Substitutions in an antibody Fv against a DUF3658 domain-containing protein

The most distinctive residue of the binding site was a loop arginine, which the starting antibody surrounded with aromatic and acidic side chains. It belonged to the target, a DUF3658 domain-containing protein from Xanthomonadaceae. All structures and binding effects described here were computed, and none was measured.

Target sequence: MSDSQYEPADAAPDEAALKRIAALRPEQLQAIDAVLMNACDGQWRKVASVVGRAMGCIPDRVPGIPDGFYAARVSGLVARGLLESQGDLSRMRYSEVRLTMKPAGSV

Starting Fv: VH: QVQLQESGPGLVKPSQTLSLTCSFSGFSLSSSSQAVGWIRQPSGKGLEWLAHIFSKDPNDYNPSLKSRLTISKDTSKNQVSLKITSVTAADTAVYFCAHSKSYGSYLDYWGQGTLVTVSS VL: DIQMTQSTSSLSASVGDRVTITCRASQSVNGELNWYQQKPGKAVKLLIYYADSLQSGVPSRFSGSGSGTDYTLTISSLQQEDFATYFCQQDYSNVLTFGQGTKLEIK

The two are predicted to dock like this:
Amino acid sequence: MSDSQYEPADAAPDEAALKRIAALRPEQLQAIDAVLMNACDGQWRKVASVVGRAMGCIPDRVPGIPDGFYAARVSGLVARGLLESQGDLSRMRYSEVRLTMKPAGSV
Amino acid sequence: QVQLQESGPGLVKPSQTLSLTCSFSGFSLSSSSQAVGWIRQPSGKGLEWLAHIFSKDPNDYNPSLKSRLTISKDTSKNQVSLKITSVTAADTAVYFCAHSKSYGSYLDYWGQGTLVTVSS
Amino acid sequence: DIQMTQSTSSLSASVGDRVTITCRASQSVNGELNWYQQKPGKAVKLLIYYADSLQSGVPSRFSGSGSGTDYTLTISSLQQEDFATYFCQQDYSNVLTFGQGTKLEIK
Repeated sequence: MSDSQYEPADAAPDEAALKRIAALRPEQLQAIDAVLMNACDGQWRKVASVVGRAMGCIPDRVPGIPDGFYAARVSGLVARGLLESQGDLSRMRYSEVRLTMKPAGSV
Repeated sequence: QVQLQESGPGLVKPSQTLSLTCSFSGFSLSSSSQAVGWIRQPSGKGLEWLAHIFSKDPNDYNPSLKSRLTISKDTSKNQVSLKITSVTAADTAVYFCAHSKSYGSYLDYWGQGTLVTVSS
Repeated sequence: DIQMTQSTSSLSASVGDRVTITCRASQSVNGELNWYQQKPGKAVKLLIYYADSLQSGVPSRFSGSGSGTDYTLTISSLQQEDFATYFCQQDYSNVLTFGQGTKLEIK
């Protein structure tokens, strides 16, 4: 068994899910990102756990939007420097995030 | 309304391959995030996780048993199968399948379990 | 592997008692800790996920707490139907491990 070497990326949303994602308003996206950030702290946490926690806490969460969308939001937070990451962000079970440890920019 | 039910041979002889099937309803493994896991419990003992299967991700196996385990699925039938090769009396247990909705994290729904006895 | 230890294998209590069951991990699991209930002849039931989140349909007398390596399950007022075996389980790693179980018996 050597299939772990060729692990696929997290699945992309289907067409129905893409329509629901496209209908999200900017304030809904901001709320999603805030809940994702609130699921993180200074400890390394598996991205799948962050996503699972956040999905249970999003007020009025739109049904049918899959885990992969929320994992993509986490990747965006990493790209914006709000989270640090290790591992492969395209695979939420094999990547970890934590709050960025360098808040010195606020000084 | 997630439901899972295990089926198996009841009795298997030592050195043979144990085959188990989990039939489920209320979800699909064609979705990206959900998983089915297998867990076993020897009589009067604790729970031991065996494997997870996902829609697209590679399977996860308990490292201590990985060389003897194969998990597979038939998405069109909503079935998952587990094989354990070269069984011994130590493989006698109740076998459970269980659902996870978040990439193999917590196991929110379980089947009732099926007893498998390894005996000559 | 992360070893999960439930130091008490059996606990006697009466209906109406407050009951606490403990679980210790061999390393920090950062709140990735779940609790299950097992009764003879019945499917195993998830009670608590992410250390302190109550599963849908589980009575509010059940609660979870803890952080790092030390976690507890509390039943605030024991009912007749709560006599069962309780297992903790971590999913911080991709190798899931369970505690040995705590059997709650009628006093």

Numbering runs sequentially along each chain and follows no antibody scheme. The arginine, target Arg93, lay against heavy-chain Phe54 and formed salt bridges with heavy-chain Asp57 and Asp60. The light chain faced another basic patch, made of target Arg45 and Lys46 in a loop and Arg53 on a helix. Each variant was compared with the baseline, meaning the best design up to that point.

1. Bearing heavy-chain Ser32Lys, the binder was predicted to bind less strongly. The serine, in CDR-H1, had no lasting contact with the target, and the lysine variant could not be placed reliably, so the contacts did not explain the loss. The starting design remained the baseline.

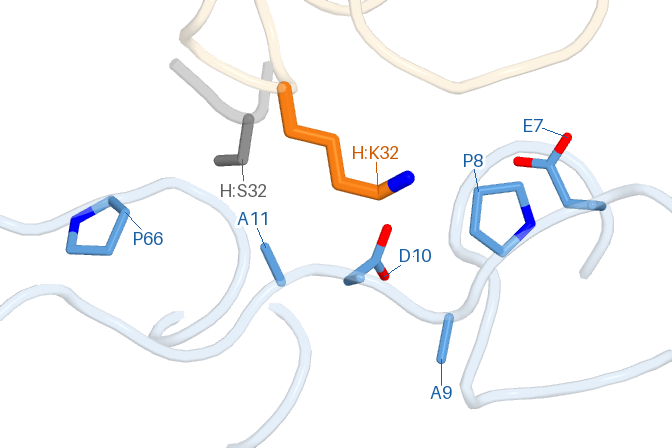
Heavy-chain Ser32Lys is shown near target Glu7 to Ala11 and Pro66, with the old side chain gray, the new one orange and target residues blue. Throughout, dashed lines are the polar contacts of just the one model drawn; only those that persist from model to model count as bonds in the text.

2. By the model's reckoning, the light-chain Asn30Ser variant was a stronger binder than the baseline. In CDR-L1, the asparagine had rested against target Gln43 and hydrogen-bonded to the backbone of target Trp44. Serine instead hydrogen-bonded to Gln43, while its own backbone kept a bond to target Arg45. The shorter polar side chain may have fitted this loop more easily. The substitution was carried forward.

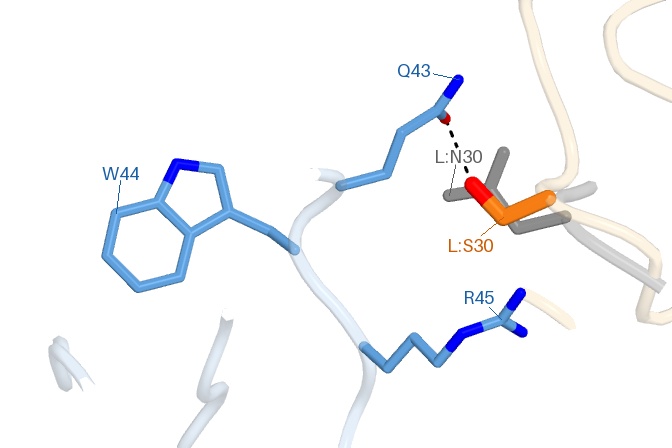
Light-chain Asn30Ser is shown with target Gln43, Trp44 and Arg45.

3. With heavy-chain Pro58Asp swapped in, the binder ended up with about the same predicted affinity. In the baseline, this CDR-H2 proline only grazed target Arg93 and Tyr94. Aspartate formed a salt bridge with target Arg91 but also lay against the like-charged target Glu7, so attraction and repulsion may have cancelled. Proline was retained.

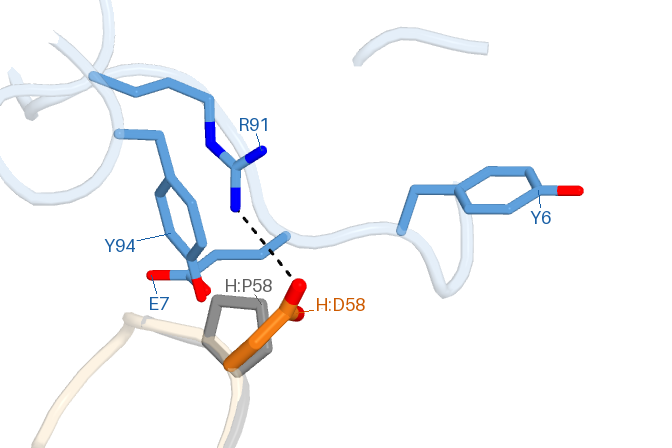
Heavy-chain Pro58Asp is shown with target Tyr6, Glu7, Arg91 and Tyr94.

4. Modeling suggested that, upon light-chain Gly31Asp, the binder roughly retained its affinity. The backbone of this CDR-L1 glycine had hydrogen-bonded to target Arg53. Aspartate gave up that bond and formed a salt bridge with target Arg45, apparently an even trade. The baseline did not change.

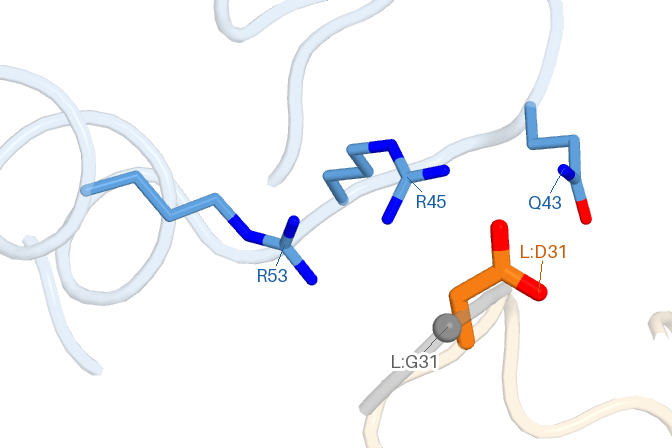
Light-chain Gly31Asp is shown with target Gln43, Arg45 and Arg53.

5. When the binder took on light-chain Asp91Tyr, its predicted engagement with the target was severely impaired. The CDR-L3 aspartate had made only slight contact with target Lys46, and no dependable bound arrangement emerged with tyrosine. Lost charge beside the lysine or added bulk could have been responsible, but the contacts established neither. Aspartate stayed.

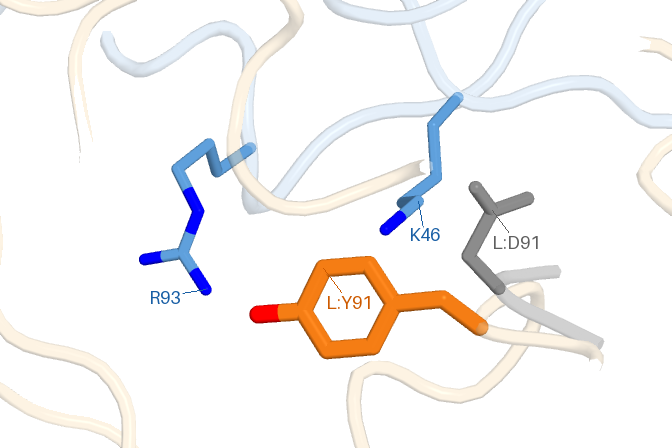
Light-chain Asp91Tyr is overlaid on the earlier design's pose, beside target Lys46 and Arg93.

6. In this binder, heavy-chain Lys56Tyr/light-chain Glu32Asp greatly boosted predicted binding. In CDR-H2, tyrosine lay against target Ala11, as lysine had. In CDR-L1, the shorter aspartate kept the glutamate's hydrogen bond to target Ser49 and salt bridge to Arg53, but not its bridge to Arg45. The backbones of light-chain Ser30 and Tyr92 gained bonds to target Arg53 and Lys46, respectively, although Ser30 released target Gln43. Heavy-chain Tyr103 left target Met92 and Arg93 and met Gly52. The Fv may have settled better against the helix, but neither substitution could be credited alone. Both entered the baseline.

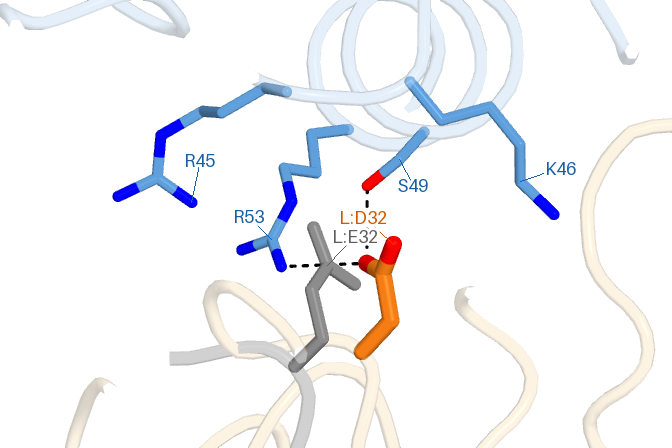
Light-chain Glu32Asp is shown with target Arg45, Lys46, Ser49 and Arg53.

7. Bearing light-chain Tyr50Arg, the binder was predicted to bind far less strongly. The CDR-L2 tyrosine had covered target Gly52 and Arg53, where glycine's lack of a side chain left room for a ring against the helix. The new arginine touched only Arg53 and brought positive charge close to it. Repulsion and poorer packing probably outweighed the light chain's new hydrogen bonds to target Gln43 and Trp44. Tyrosine was kept.

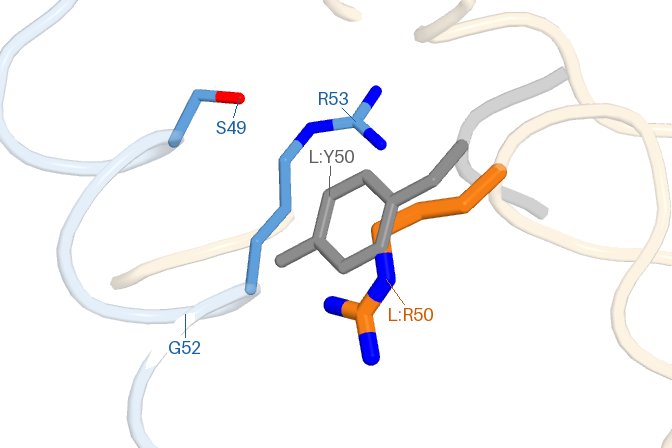
Light-chain Tyr50Arg is shown with target Ser49, Gly52 and Arg53.

8. By the model's reckoning, heavy-chain Phe54Glu/light-chain Ser28Val gave a much weaker binder than the baseline. In CDR-H2, glutamate replaced the ring's packing against target Arg93 with a salt bridge, while heavy-chain Asp57 lost its own bridge to that arginine. In CDR-L1, valine lost the serine's marginal contact with target Gln43. Another acid may have merely competed for Arg93, although the pairing left each substitution's share uncertain. Neither was adopted.

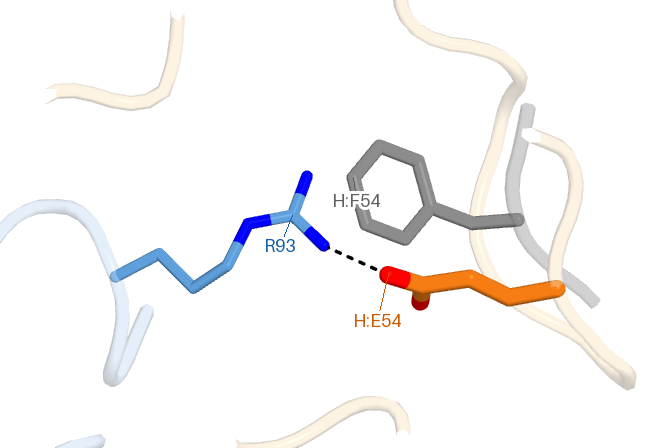
Heavy-chain Phe54Glu is shown with target Arg93.

9. With light-chain Ser30Trp swapped in, the binder ended up weaker in the model. Tryptophan spread over target Gln43 and Arg45 and kept the backbone hydrogen bond to Arg45, but the one to target Arg53 disappeared. Serine had now outperformed both asparagine and tryptophan, which suggested that small size mattered more here than added surface. It stayed in the baseline.

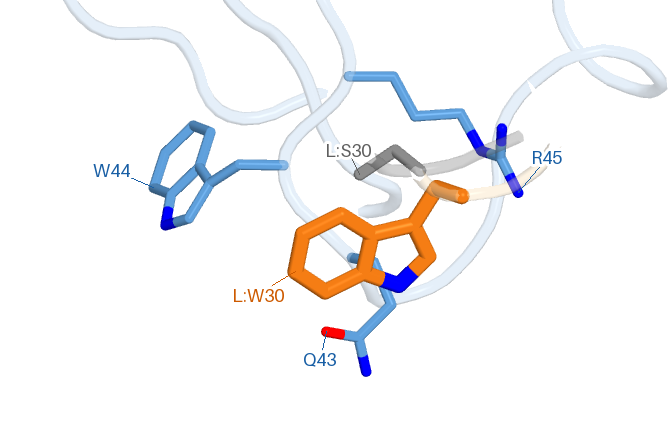
Light-chain Ser30Trp is shown with target Gln43, Trp44 and Arg45.

10. Modeling suggested that, upon heavy-chain Ser102Asp, the binder lost much of its affinity. The CDR-H3 serine had hydrogen-bonded to target Asp67, whereas aspartate found no stable partner. Heavy-chain Ser33 also lost its bond to Asp67, and heavy-chain Asp57 its salt bridge to target Arg93. A hydroxyl can donate a hydrogen bond to a carboxylate, while a second carboxylate repels it, a likely reason for the disruption. Serine was retained.

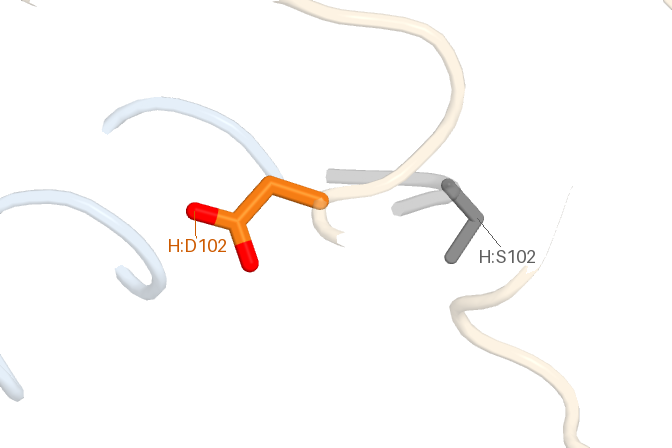
Heavy-chain Ser102Asp is shown with the old binder overlaid on the new pose and no target residue near enough to draw.

11. When the binder took on heavy-chain Asp57Glu/light-chain Asn94Val, its computed engagement was greatly impaired. The longer acid in CDR-H2 lost the salt bridge to target Arg93 and made a backbone hydrogen bond to target Tyr94. In CDR-L3, valine leaned on target Lys46 but could not replace the asparagine's bond to the Arg93 backbone. The Fv shifted, and heavy-chain Asp60 also lost its bridge to Arg93. The hold on this arginine seemed sensitive to geometry, though either substitution could have upset it. Both were discarded.

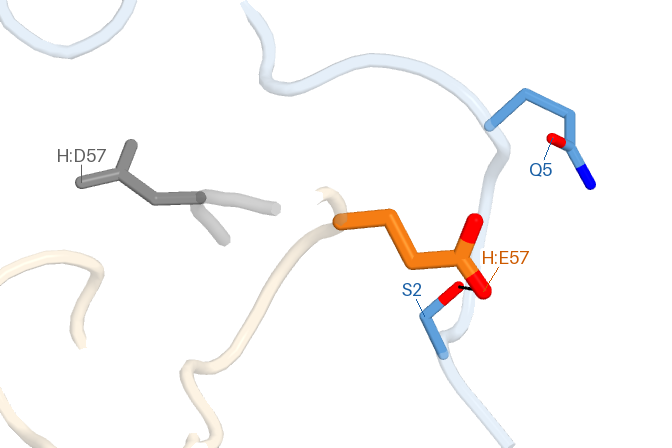
Heavy-chain Asp57Glu is shown near target Ser2 and Gln5, with the old binder overlaid on the new pose.

12. In this binder, light-chain Tyr50Gln reduced predicted binding. Glutamine still lay against target Arg53 and added a backbone hydrogen bond to it, but left target Gly52 uncovered. Arg53 also lost its bonds to the backbones of light-chain Ser30 and Gly31 and its salt bridge to light-chain Asp32. The ring may therefore have helped to position the arginine for CDR-L1. The baseline stood.

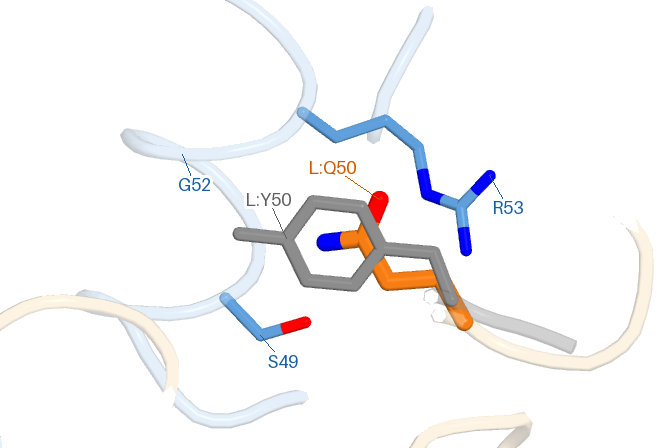
Light-chain Tyr50Gln is shown with target Ser49, Gly52 and Arg53.

13. Bearing heavy-chain Phe54Tyr/light-chain Tyr50Phe, the binder was predicted to bind far less strongly. Heavy-chain Tyr54 kept the packing against target Arg93 and added a hydrogen bond, while light-chain Phe50 covered target Ser49 as well as Gly52 and Arg53. These local contacts did not explain the loss. Farther off, heavy-chain Tyr103 moved from target Ala48 and Gly52 to Met92 and Arg93, and light-chain Ser30 lost its bond to Arg53, hinting at a poorer fit against the helix. Neither substitution was isolated, and neither was kept.

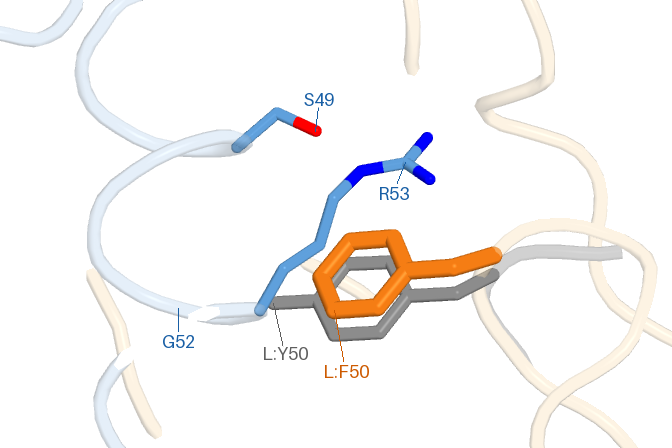
Light-chain Tyr50Phe is shown with target Ser49, Gly52 and Arg53.

14. With light-chain Tyr50Gly swapped in, the binder ended up much weaker in the model. Glycine lost the contact with target Gly52 and scarcely reached Arg53, and new light-chain hydrogen bonds to target Gln43 and Trp44 did not compensate. Because no charge was introduced, the result supported a role for the tyrosine's packing itself. The baseline was unchanged.

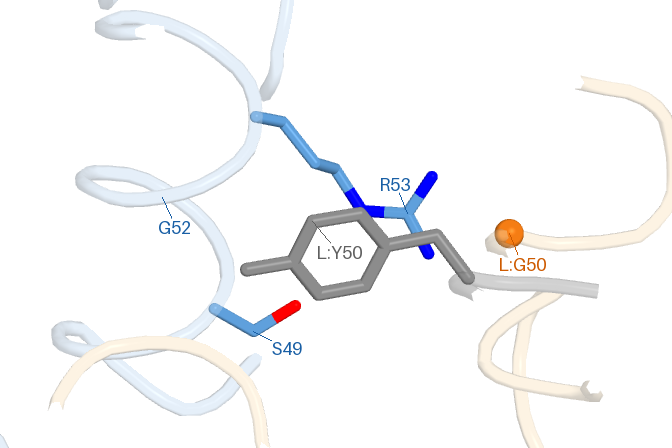
Light-chain Tyr50Gly is shown with target Ser49, Gly52 and Arg53.

15. Modeling suggested that, upon heavy-chain Tyr103Leu, the binder lost affinity. The CDR-H3 tyrosine had stretched across target Ala48, Gly52, Met55 and Asp67. Leucine kept most of this footprint but touched Val51 in place of Met55, and light-chain Tyr92 lost its backbone bond to target Lys46. A long, flat ring probably matched this helical surface better than a branched side chain. Tyrosine stayed.

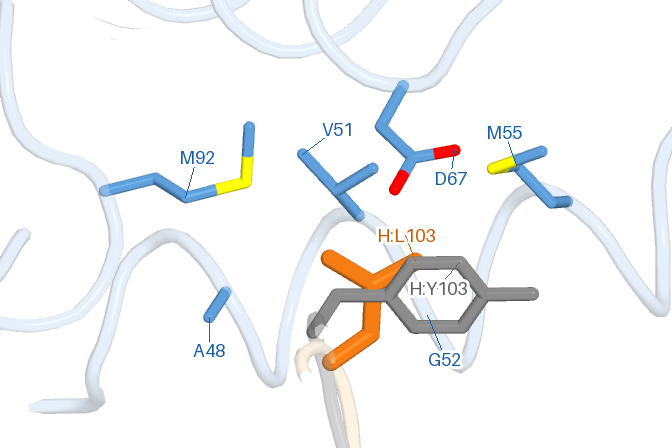
Heavy-chain Tyr103Leu is shown with target Ala48, Val51, Gly52, Met55, Asp67 and Met92.

16. When the binder took on light-chain Gly31Asp, this time on the baseline from variant 6, its predicted engagement was enhanced. Aspartate again formed a salt bridge with target Arg45, but now preserved the glycine's backbone bond to target Arg53. The baseline for variant 4 had carried light-chain Glu32, which already paired with Arg45. Its replacement by aspartate had plausibly freed that arginine for a new partner, so that the same substitution became useful. It was carried forward.

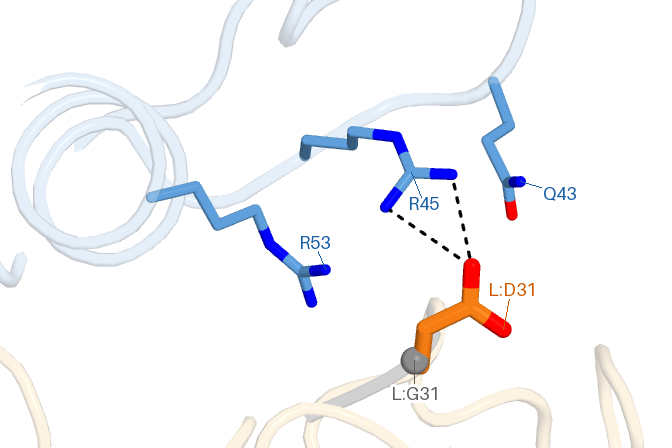
Light-chain Gly31Asp is shown with target Gln43, Arg45 and Arg53.

17. In this binder, heavy-chain Asp60Ser/light-chain Tyr50Leu sharply reduced predicted binding. Serine in CDR-H2 lost the salt bridge to target Arg93, and leucine in CDR-L2 reached target Arg53 but not Gly52. The Fv moved, breaking the bonds from heavy-chain Ser33 to target Asp67 and from light-chain Asp31 to Arg53. Both basic patches were disturbed at once, so the loss could not be apportioned. Neither substitution was adopted.

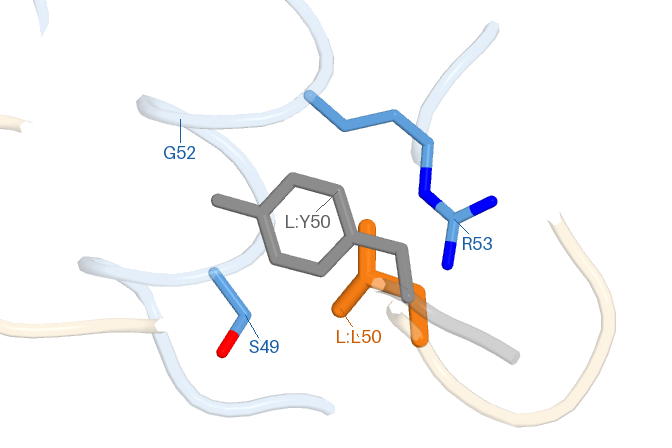
Light-chain Tyr50Leu is shown with target Ser49, Gly52 and Arg53.

The best design overall was variant 16, which combined heavy-chain Lys56Tyr with light-chain Asn30Ser/Gly31Asp/Glu32Asp. It was predicted to bind far more strongly than the starting Fv, and its interface was modeled with confidence.

Final Fv: VH: QVQLQESGPGLVKPSQTLSLTCSFSGFSLSSSSQAVGWIRQPSGKGLEWLAHIFSYDPNDYNPSLKSRLTISKDTSKNQVSLKITSVTAADTAVYFCAHSKSYGSYLDYWGQGTLVTVSS VL: DIQMTQSTSSLSASVGDRVTITCRASQSVSDDLNWYQQKPGKAVKLLIYYADSLQSGVPSRFSGSGSGTDYTLTISSLQQEDFATYFCQQDYSNVLTFGQGTKLEIK

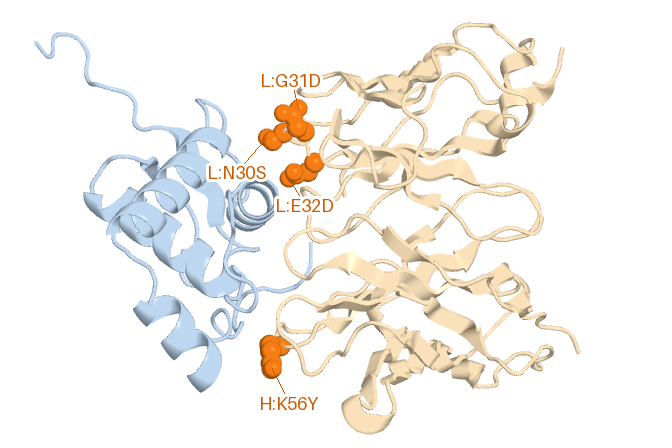
The whole final complex is shown with the target pale blue, the binder pale orange and the side chains that differ from the start as orange spheres.

Against this target, the predictions favored short acids placed at the arginines, with aromatic rings alongside. Target Arg93 was best met by heavy-chain Phe54, Asp57 and Asp60, with light-chain Asn94 bonding to its backbone, although these positions were varied only in paired substitutions. The same caution applied to heavy-chain Tyr56 and light-chain Asp32. Target Arg45 and Arg53 were best served by a small polar residue at light-chain 30 and aspartates at 31 and 32. The helical surface around target Gly52 favored tyrosines at light-chain 50 and heavy-chain 103, and target Asp67 was matched by the hydroxyls of heavy-chain Ser33 and Ser102.

The predictions disfavored a like charge facing target Arg53 or Asp67, the loss of either tyrosine on the helix, large rings at light-chain 30 or 91, and lysine at heavy-chain 32. An added salt bridge appeared to help only when it preserved the existing contacts and brought no repulsion with it.